# Designing a nanobody against YbeY

The target is endoribonuclease YbeY from Burkholderiales: MAGNKANQVANMAGKKRRTAAKGAFLELTLRMVGRDESQALNKQFRGKDSPTNVLTFGYEPLPEAVADLVFCLPVLTHEALQQNKSVGDHFLHMAIHGALHALGFDHQTEPEALVMEDLERALLARLGIPDPYAIGQAVAN

The starting nanobody, numbered sequentially: QVQLQESGGGLVQPGGSLRLSCAASGTIRNSIYLGWYRQAPGKERELVASIPVFGSPKYAESVEGRFTISRDNVKNTLYLQMNSLKPEDTAMYYCRDINRDSWGQGTQVTVSS

Modelled complex:
Amino acid sequence: MAGNKANQVANMAGKKRRTAAKGAFLELTLRMVGRDESQALNKQFRGKDSPTNVLTFGYEPLPEAVADLVFCLPVLTHEALQQNKSVGDHFLHMAIHGALHALGFDHQTEPEALVMEDLERALLARLGIPDPYAIGQAVAN
Amino acid sequence: QVQLQESGGGLVQPGGSLRLSCAASGTIRNSIYLGWYRQAPGKERELVASIPVFGSPKYAESVEGRFTISRDNVKNTLYLQMNSLKPEDTAMYYCRDINRDSWGQGTQVTVSS
């Protein structure tokens, strides 16, 4: 069951948007913020008084899903440096991570985390980006 | 534990304006998706406007250009500014925390001469 759901989401997330009449799509708005704004949002909506790499705000579910992803550039830059990867690769990983959250995926249990990580690897591989879980700690919210 | 309370309804002539308010007892500021709904007698409850954390609010076609939804996280209040009111806007208006599926008790808006 989890594999089938993950495969469906991976296909949609890895492809250009289809026409609304034929299938499902995800509309994302990506925002870049600094540490202070990230911290304020994380405190307001998650109860955590610290900046974080990405926050997901899901508004509409599938089949016409709508969400905002809010990235903290200083946190992303620091994480990319610590993991010896480009900021661009790290950003794309976090964007895919946030998109999967917007589609209803989670990582609260180990089985959920493995499913989500497998999807992330598959999607990143299609973009030519190395497996982020092979060489360093995954950073997720 | 969100308690939502609408106010600002009343009787108004066609072409008039009203401003509805929705106060919350503590958690509206951490609500990610808020909206106003209305229900006219004998009809189903319908979405009037909704507002996300960022970006543009969305409006029902029948009210676009006349109504404006806004939120004030400092005052913990959701608003609906209603201009150029018409008799067909007559309804009970409800605020809703859409993600938590929490509703207020409603405030009546009556547009008649």

Read every effect on binding as a prediction from modeled structures, not a measurement.

## The CDR1 and CDR2 loops

The binder's N30 rests on target F45, and its F54 lies against target R31, L41, F57, D68 and V70. What do the replacements N30S and F54W do?

Result: The predicted loss is large, so the starting design remains the current lead. No reliable binding position emerges. Tryptophan may be too bulky for the site, but the two effects cannot be separated.

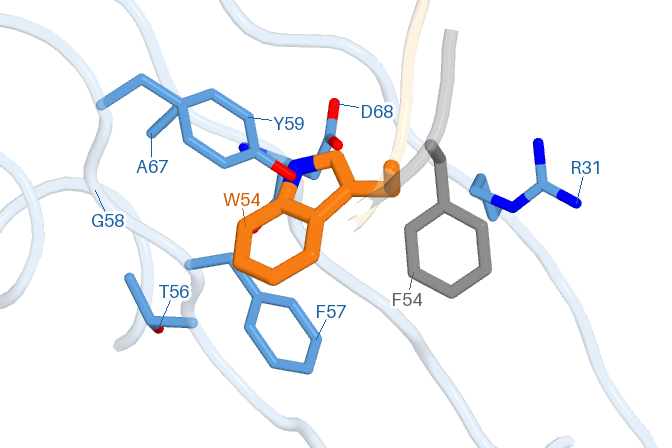
F54W on the earlier pose near target R31, F57 and D68, with the old side chain gray, the new one orange and target residues blue. In every panel, a dashed line is a polar contact in that particular model; the text goes by what most predictions agree on, which may be fewer bonds.

The binder's R29 hydrogen-bonds through its backbone to target Q44. How does R29Y fare?

Result: It is predicted to improve binding and becomes the current lead. Y29 lies against target F45, R46 and G47, while binder N30 gains a backbone-to-backbone hydrogen bond with target Q44 and binder I32 reaches target Y59. An uncharged ring probably suits the neighboring phenylalanine and arginine better than a positive charge does.

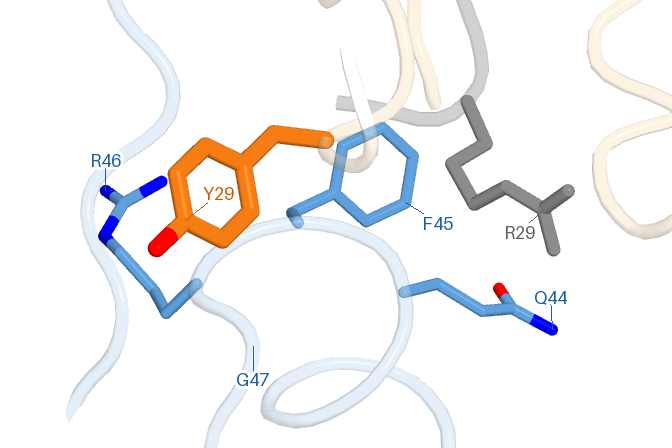
R29Y near target Q44, F45, R46 and G47, with the old binder laid onto the new pose.

Binder Y29 covers target F45 through G47, and binder Y33 touches target Y59 and hydrogen-bonds to E60. What if Y29F and Y33F remove both hydroxyls?

Result: The design is predicted to bind much worse and is set aside. Its placement is uncertain. Losing the bond to E60 is a plausible cause, though neither replacement is tested alone.

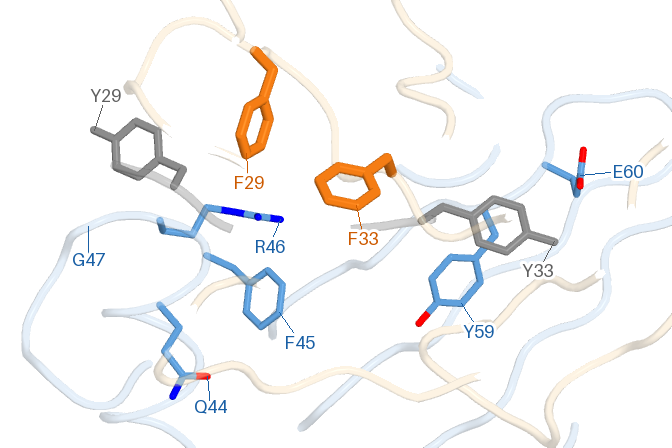
Y29F and Y33F on the earlier pose, near target F45, R46, Y59 and E60.

Binder S31 grazes target F45, and binder P52 leans on target Y59. What follows from adding charges with S31D and P52R?

Result: The pair is predicted to impair binding severely and is dropped. D31 has no lasting contact, and R52 still meets Y59, but the nanobody shifts. Binder R96 and I98 reach target P61 and G58, while binder Y29 loses F45 and N30 loses Q44. The new contacts apparently cannot make up for the loosened CDR1.

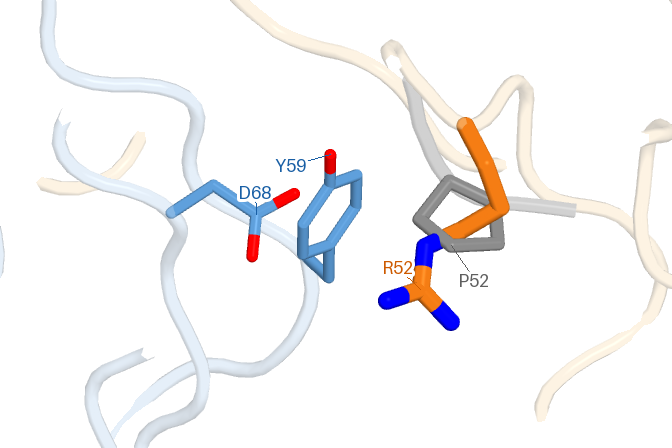
P52R beside target Y59 and D68.

Binder F54 spans the patch around target F57 and V70, while binder G55 only brushes target R31. How do F54L and G55A compare?

Result: They are predicted to be harmless but no help, so the current lead stands. L54 keeps R31 and V70, gives up L41 and F57, and hydrogen-bonds through its backbone to R31 and D68. A55 touches target T29 and also makes a backbone bond to D68. These bonds may offset the smaller hydrophobic surface.

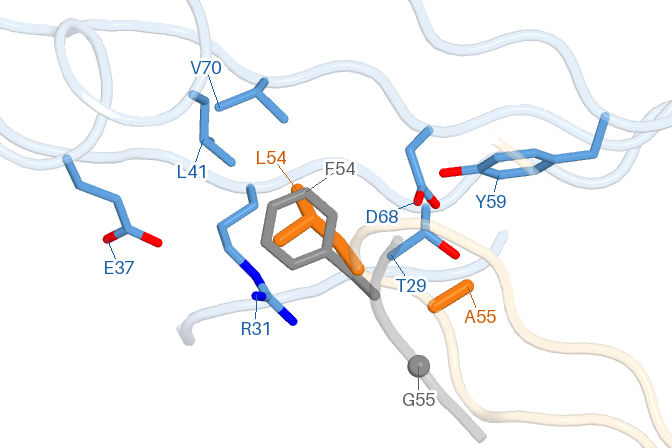
F54L and G55A near target T29, R31, D68 and V70.

Binder S31 hardly meets target F45, while binder V53 sits against F45 and F57 with a backbone hydrogen bond to target Y59. What about S31M with V53S?

Result: A large predicted loss rules the pair out, and the model finds no dependable fit. Small, polar serine is probably a poor partner for two aromatic rings, although methionine could also be responsible.

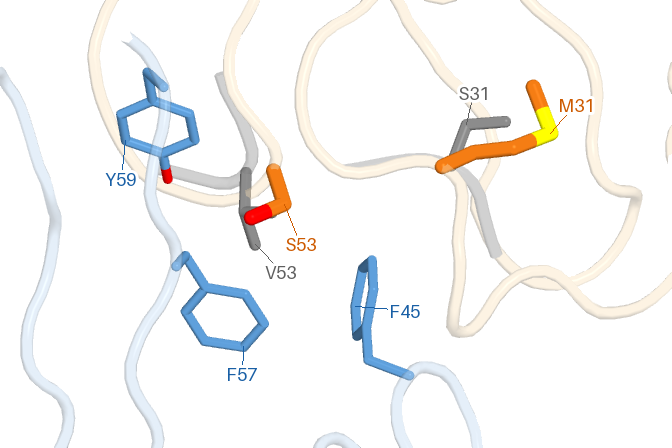
V53S and S31M on the earlier pose, near target F45, F57 and Y59.

## The target helix at Q44 and F45

Binder N30 touches target Q44 and F45 and shares a backbone hydrogen bond with Q44. What does N30S do alone?

Result: It is predicted to be very harmful and is not kept. The complex has no trustworthy arrangement. Serine can make the same backbone bond, so asparagine's side chain may be steadying the loop in this particular design.

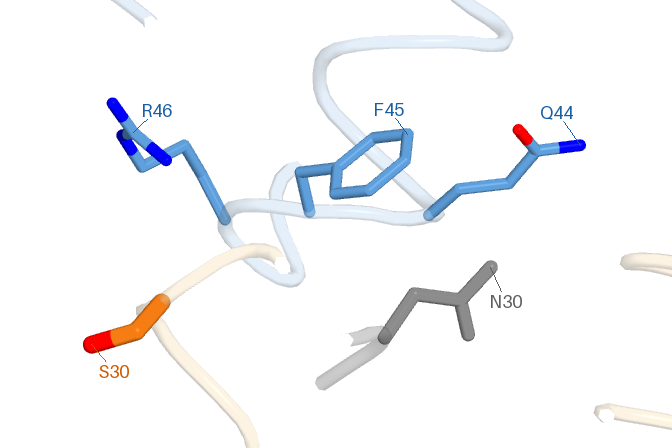
N30S on the earlier pose, near target Q44, F45 and R46.

With binder N30 on target Q44 and F45, and binder F54 on the patch around target F57, what happens under N30D and F54L?

Result: This design is predicted to bind far worse and is discarded. Again the placement is unclear. F54L is tolerated alongside G55A, which casts suspicion on the new charge at 30, but leucine might depend on that alanine.

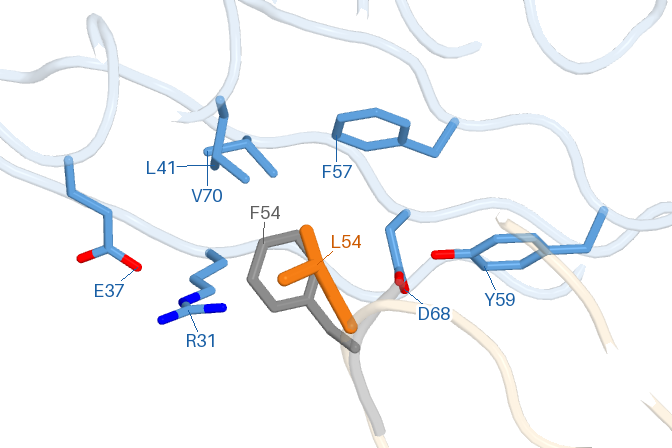
F54L near target R31, L41, F57, D68 and V70.

Binder Y29 lies on target F45, R46 and G47, whereas binder S56 has no regular partner. What comes of Y29Q and S56R?

Result: A predicted gain makes this the current lead. Q29 keeps F45 and R46 and adds a hydrogen bond to the R46 backbone, and the binder's framework residue N73 reaches F45. R56 has no steady contact. Glutamine's reach and polar tip may explain the gain, though arginine could contribute indirectly.

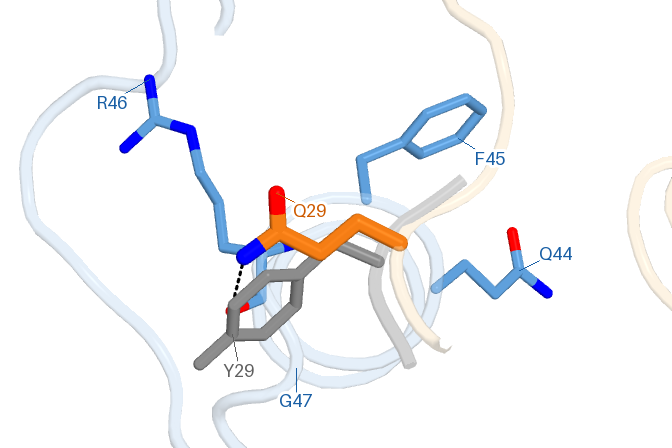
Y29Q near target Q44, F45, R46 and G47.

Binder S31 skims target F45, and binder R56 holds nothing consistently. What is the effect of S31A and R56Y?

Result: Together they are predicted to impair binding, and neither is retained. A31 still skims F45, and Y56 finds no stable partner. Binder Q29 trades its packing on F45 and R46 for a backbone bond to Q44, and binder N30 loses its own backbone bond there. The effect seems indirect, perhaps through loop shape.

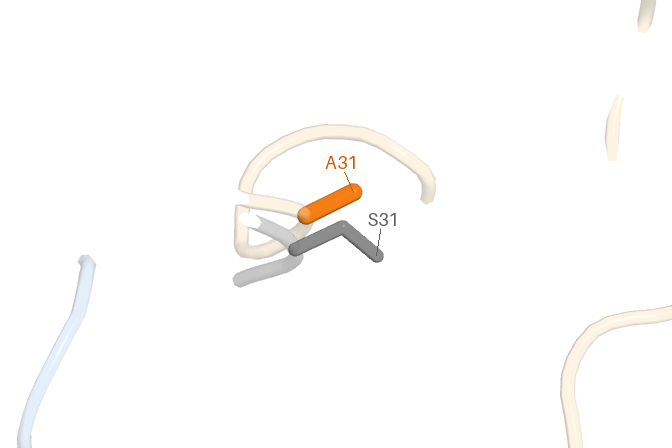
S31A, with no target residue close enough to be drawn.

## Target Y59, D68 and the flanking loops

Binder P52 rests on target Y59, while binder R56 remains unengaged. How do P52G and R56I perform?

Result: Predicted binding is essentially unchanged, and the current lead stays. G52 only grazes Y59, and I56 makes no lasting contact. Binder V53 stops packing on Y59, and binder N73 leaves target F45. The proline ring thus appears dispensable.

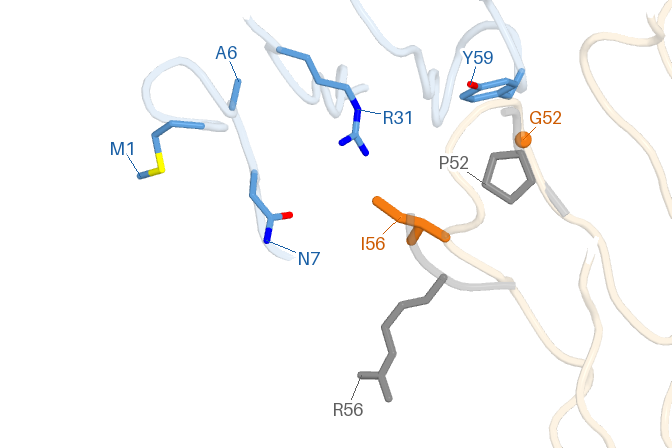
R56I and P52G, with target R31 and Y59 among the residues drawn.

Binder I28 lightly touches target Q44 and G47, and binder P52 sits on target Y59. What if I28T accompanies P52G?

Result: The combination is predicted to be helpful and becomes the current lead. T28 brushes target K43 and Q44. Position 52 and binder V53 again give up packing on Y59, but binder R56 now forms a salt bridge with target D68. Glycine may free the loop to make this pairing, which isoleucine at 56 cannot offer. Threonine's share is unknown.

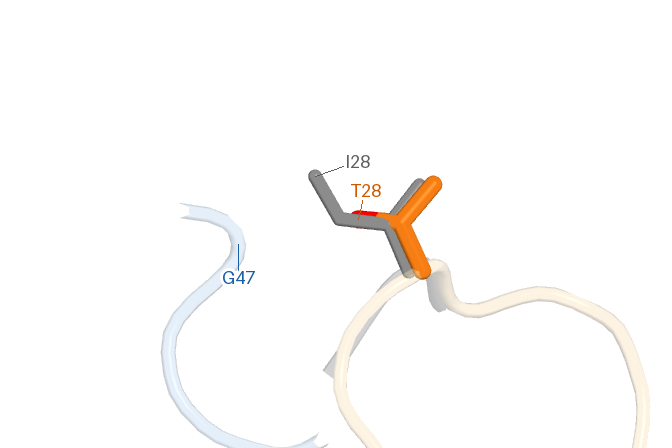
I28T beside target G47.

Binder N30 holds target Q44 and F45, and N99 in the binder's CDR3 hydrogen-bonds to the backbone of target G58. What do N30S and N99K change?

Result: The pair is predicted to be harmless, without displacing the current lead. S30 preserves asparagine's contacts and adds a hydrogen bond to Q44, while K99 keeps the G58 bond. Given the earlier large predicted loss with N30S, tolerance of serine seems to depend on the rest of the binder.

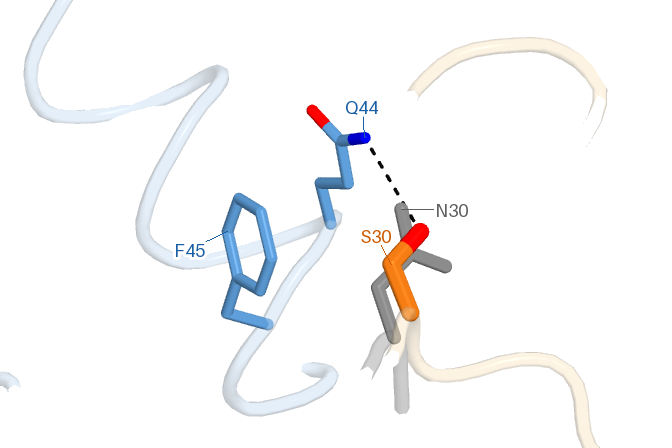
N30S beside target Q44 and F45.

Binder G52 makes only faint contact with target Y59. How does G52D fare?

Result: It is predicted to bind worse and is left behind. D52 packs against Y59 but brings a negative charge close to target D68. Binder Y33 loses its packing on target E60, and binder F54 loses target F57. Repulsion, perhaps with crowding, likely disturbs the fit.

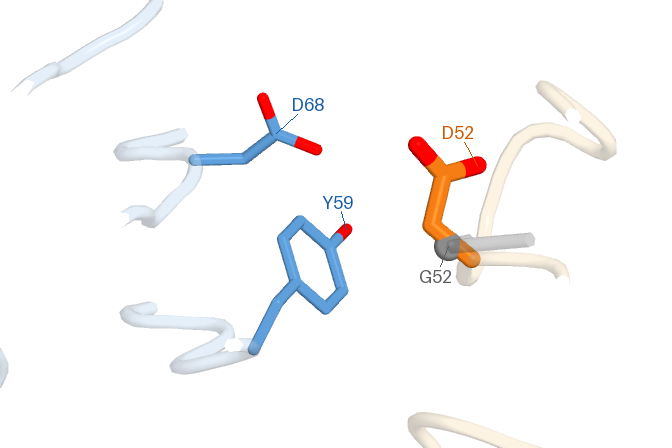
G52D beside target Y59 and D68.

Binder Q29 touches target F45 and bonds to the R46 backbone, while binder N30 grips target Q44 and F45. What do Q29N and N30F bring?

Result: The outcome is a predicted loss, so the current lead holds. N29 touches only Q44, and F30 scarcely reaches F45. Binder N73 gains a backbone bond to Q44, but binder N99 loses its bond to target G58. Asparagine may be too short to reach R46, and phenylalanine too bulky to settle against Q44.

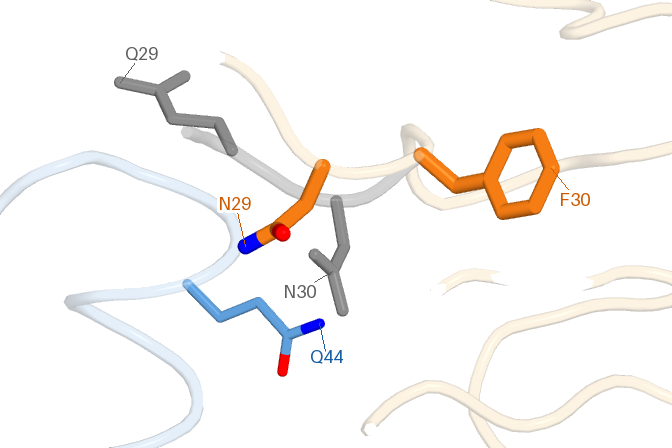
Q29N and N30F near target Q44, with the old binder laid onto the new pose.

Binder S31 sits at the fringe of target F45, and binder N99 bonds to the backbone of target G58. What happens with S31P and N99K?

Result: No real change in binding is predicted, and neither replacement is adopted. P31 stays at the fringe, and K99 keeps the bond, probably because either side chain can donate to a backbone carbonyl.

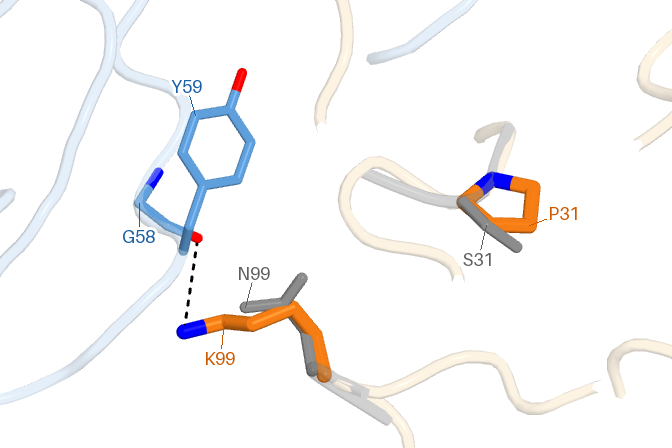
N99K and S31P, with target G58 and Y59.

## The whole interface

The best design overall carries I28T, R29Q, P52G and S56R. It is predicted to bind far better than the starting nanobody, with a confidently modeled interface.

Its sequence: QVQLQESGGGLVQPGGSLRLSCAASGTTQNSIYLGWYRQAPGKERELVASIGVFGRPKYAESVEGRFTISRDNVKNTLYLQMNSLKPEDTAMYYCRDINRDSWGQGTQVTVSS

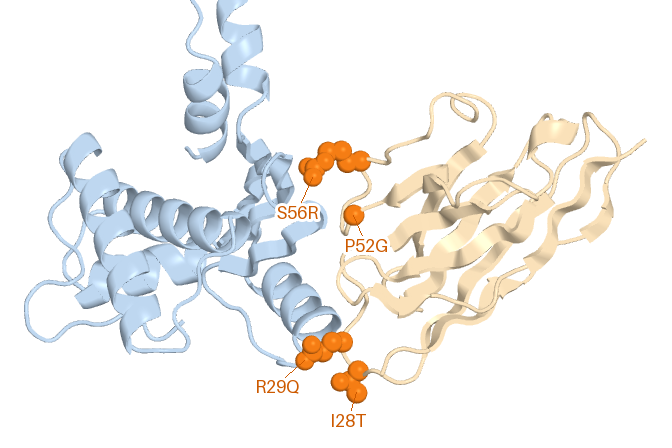
The final complex, with the target pale blue, the binder pale orange and side chains that differ from the start as orange spheres.

The predictions favor hydrophobic cover for target F45, F57 and Y59, supplied by binder I32, V53 and F54. Leucine can substitute at 54 when paired with alanine at 55.

Around this core, they favor well-placed polar groups. Binder Q29 reaches the backbone of target R46, and N30 pairs with target Q44, with serine tolerated at 30 in only one setting. Binder Y33 bonds to target E60, and asparagine or lysine at 99 bonds to target G58. With glycine at 52, binder R56 pairs with target D68 and hydrogen-bonds to target T29.

The clearest thing to avoid is a negative charge at binder position 52, near target D68. The predictions also disfavor designs with aspartate or phenylalanine at 30, phenylalanine at 33, serine at 53 or tryptophan at 54, though each of these appears only alongside another replacement.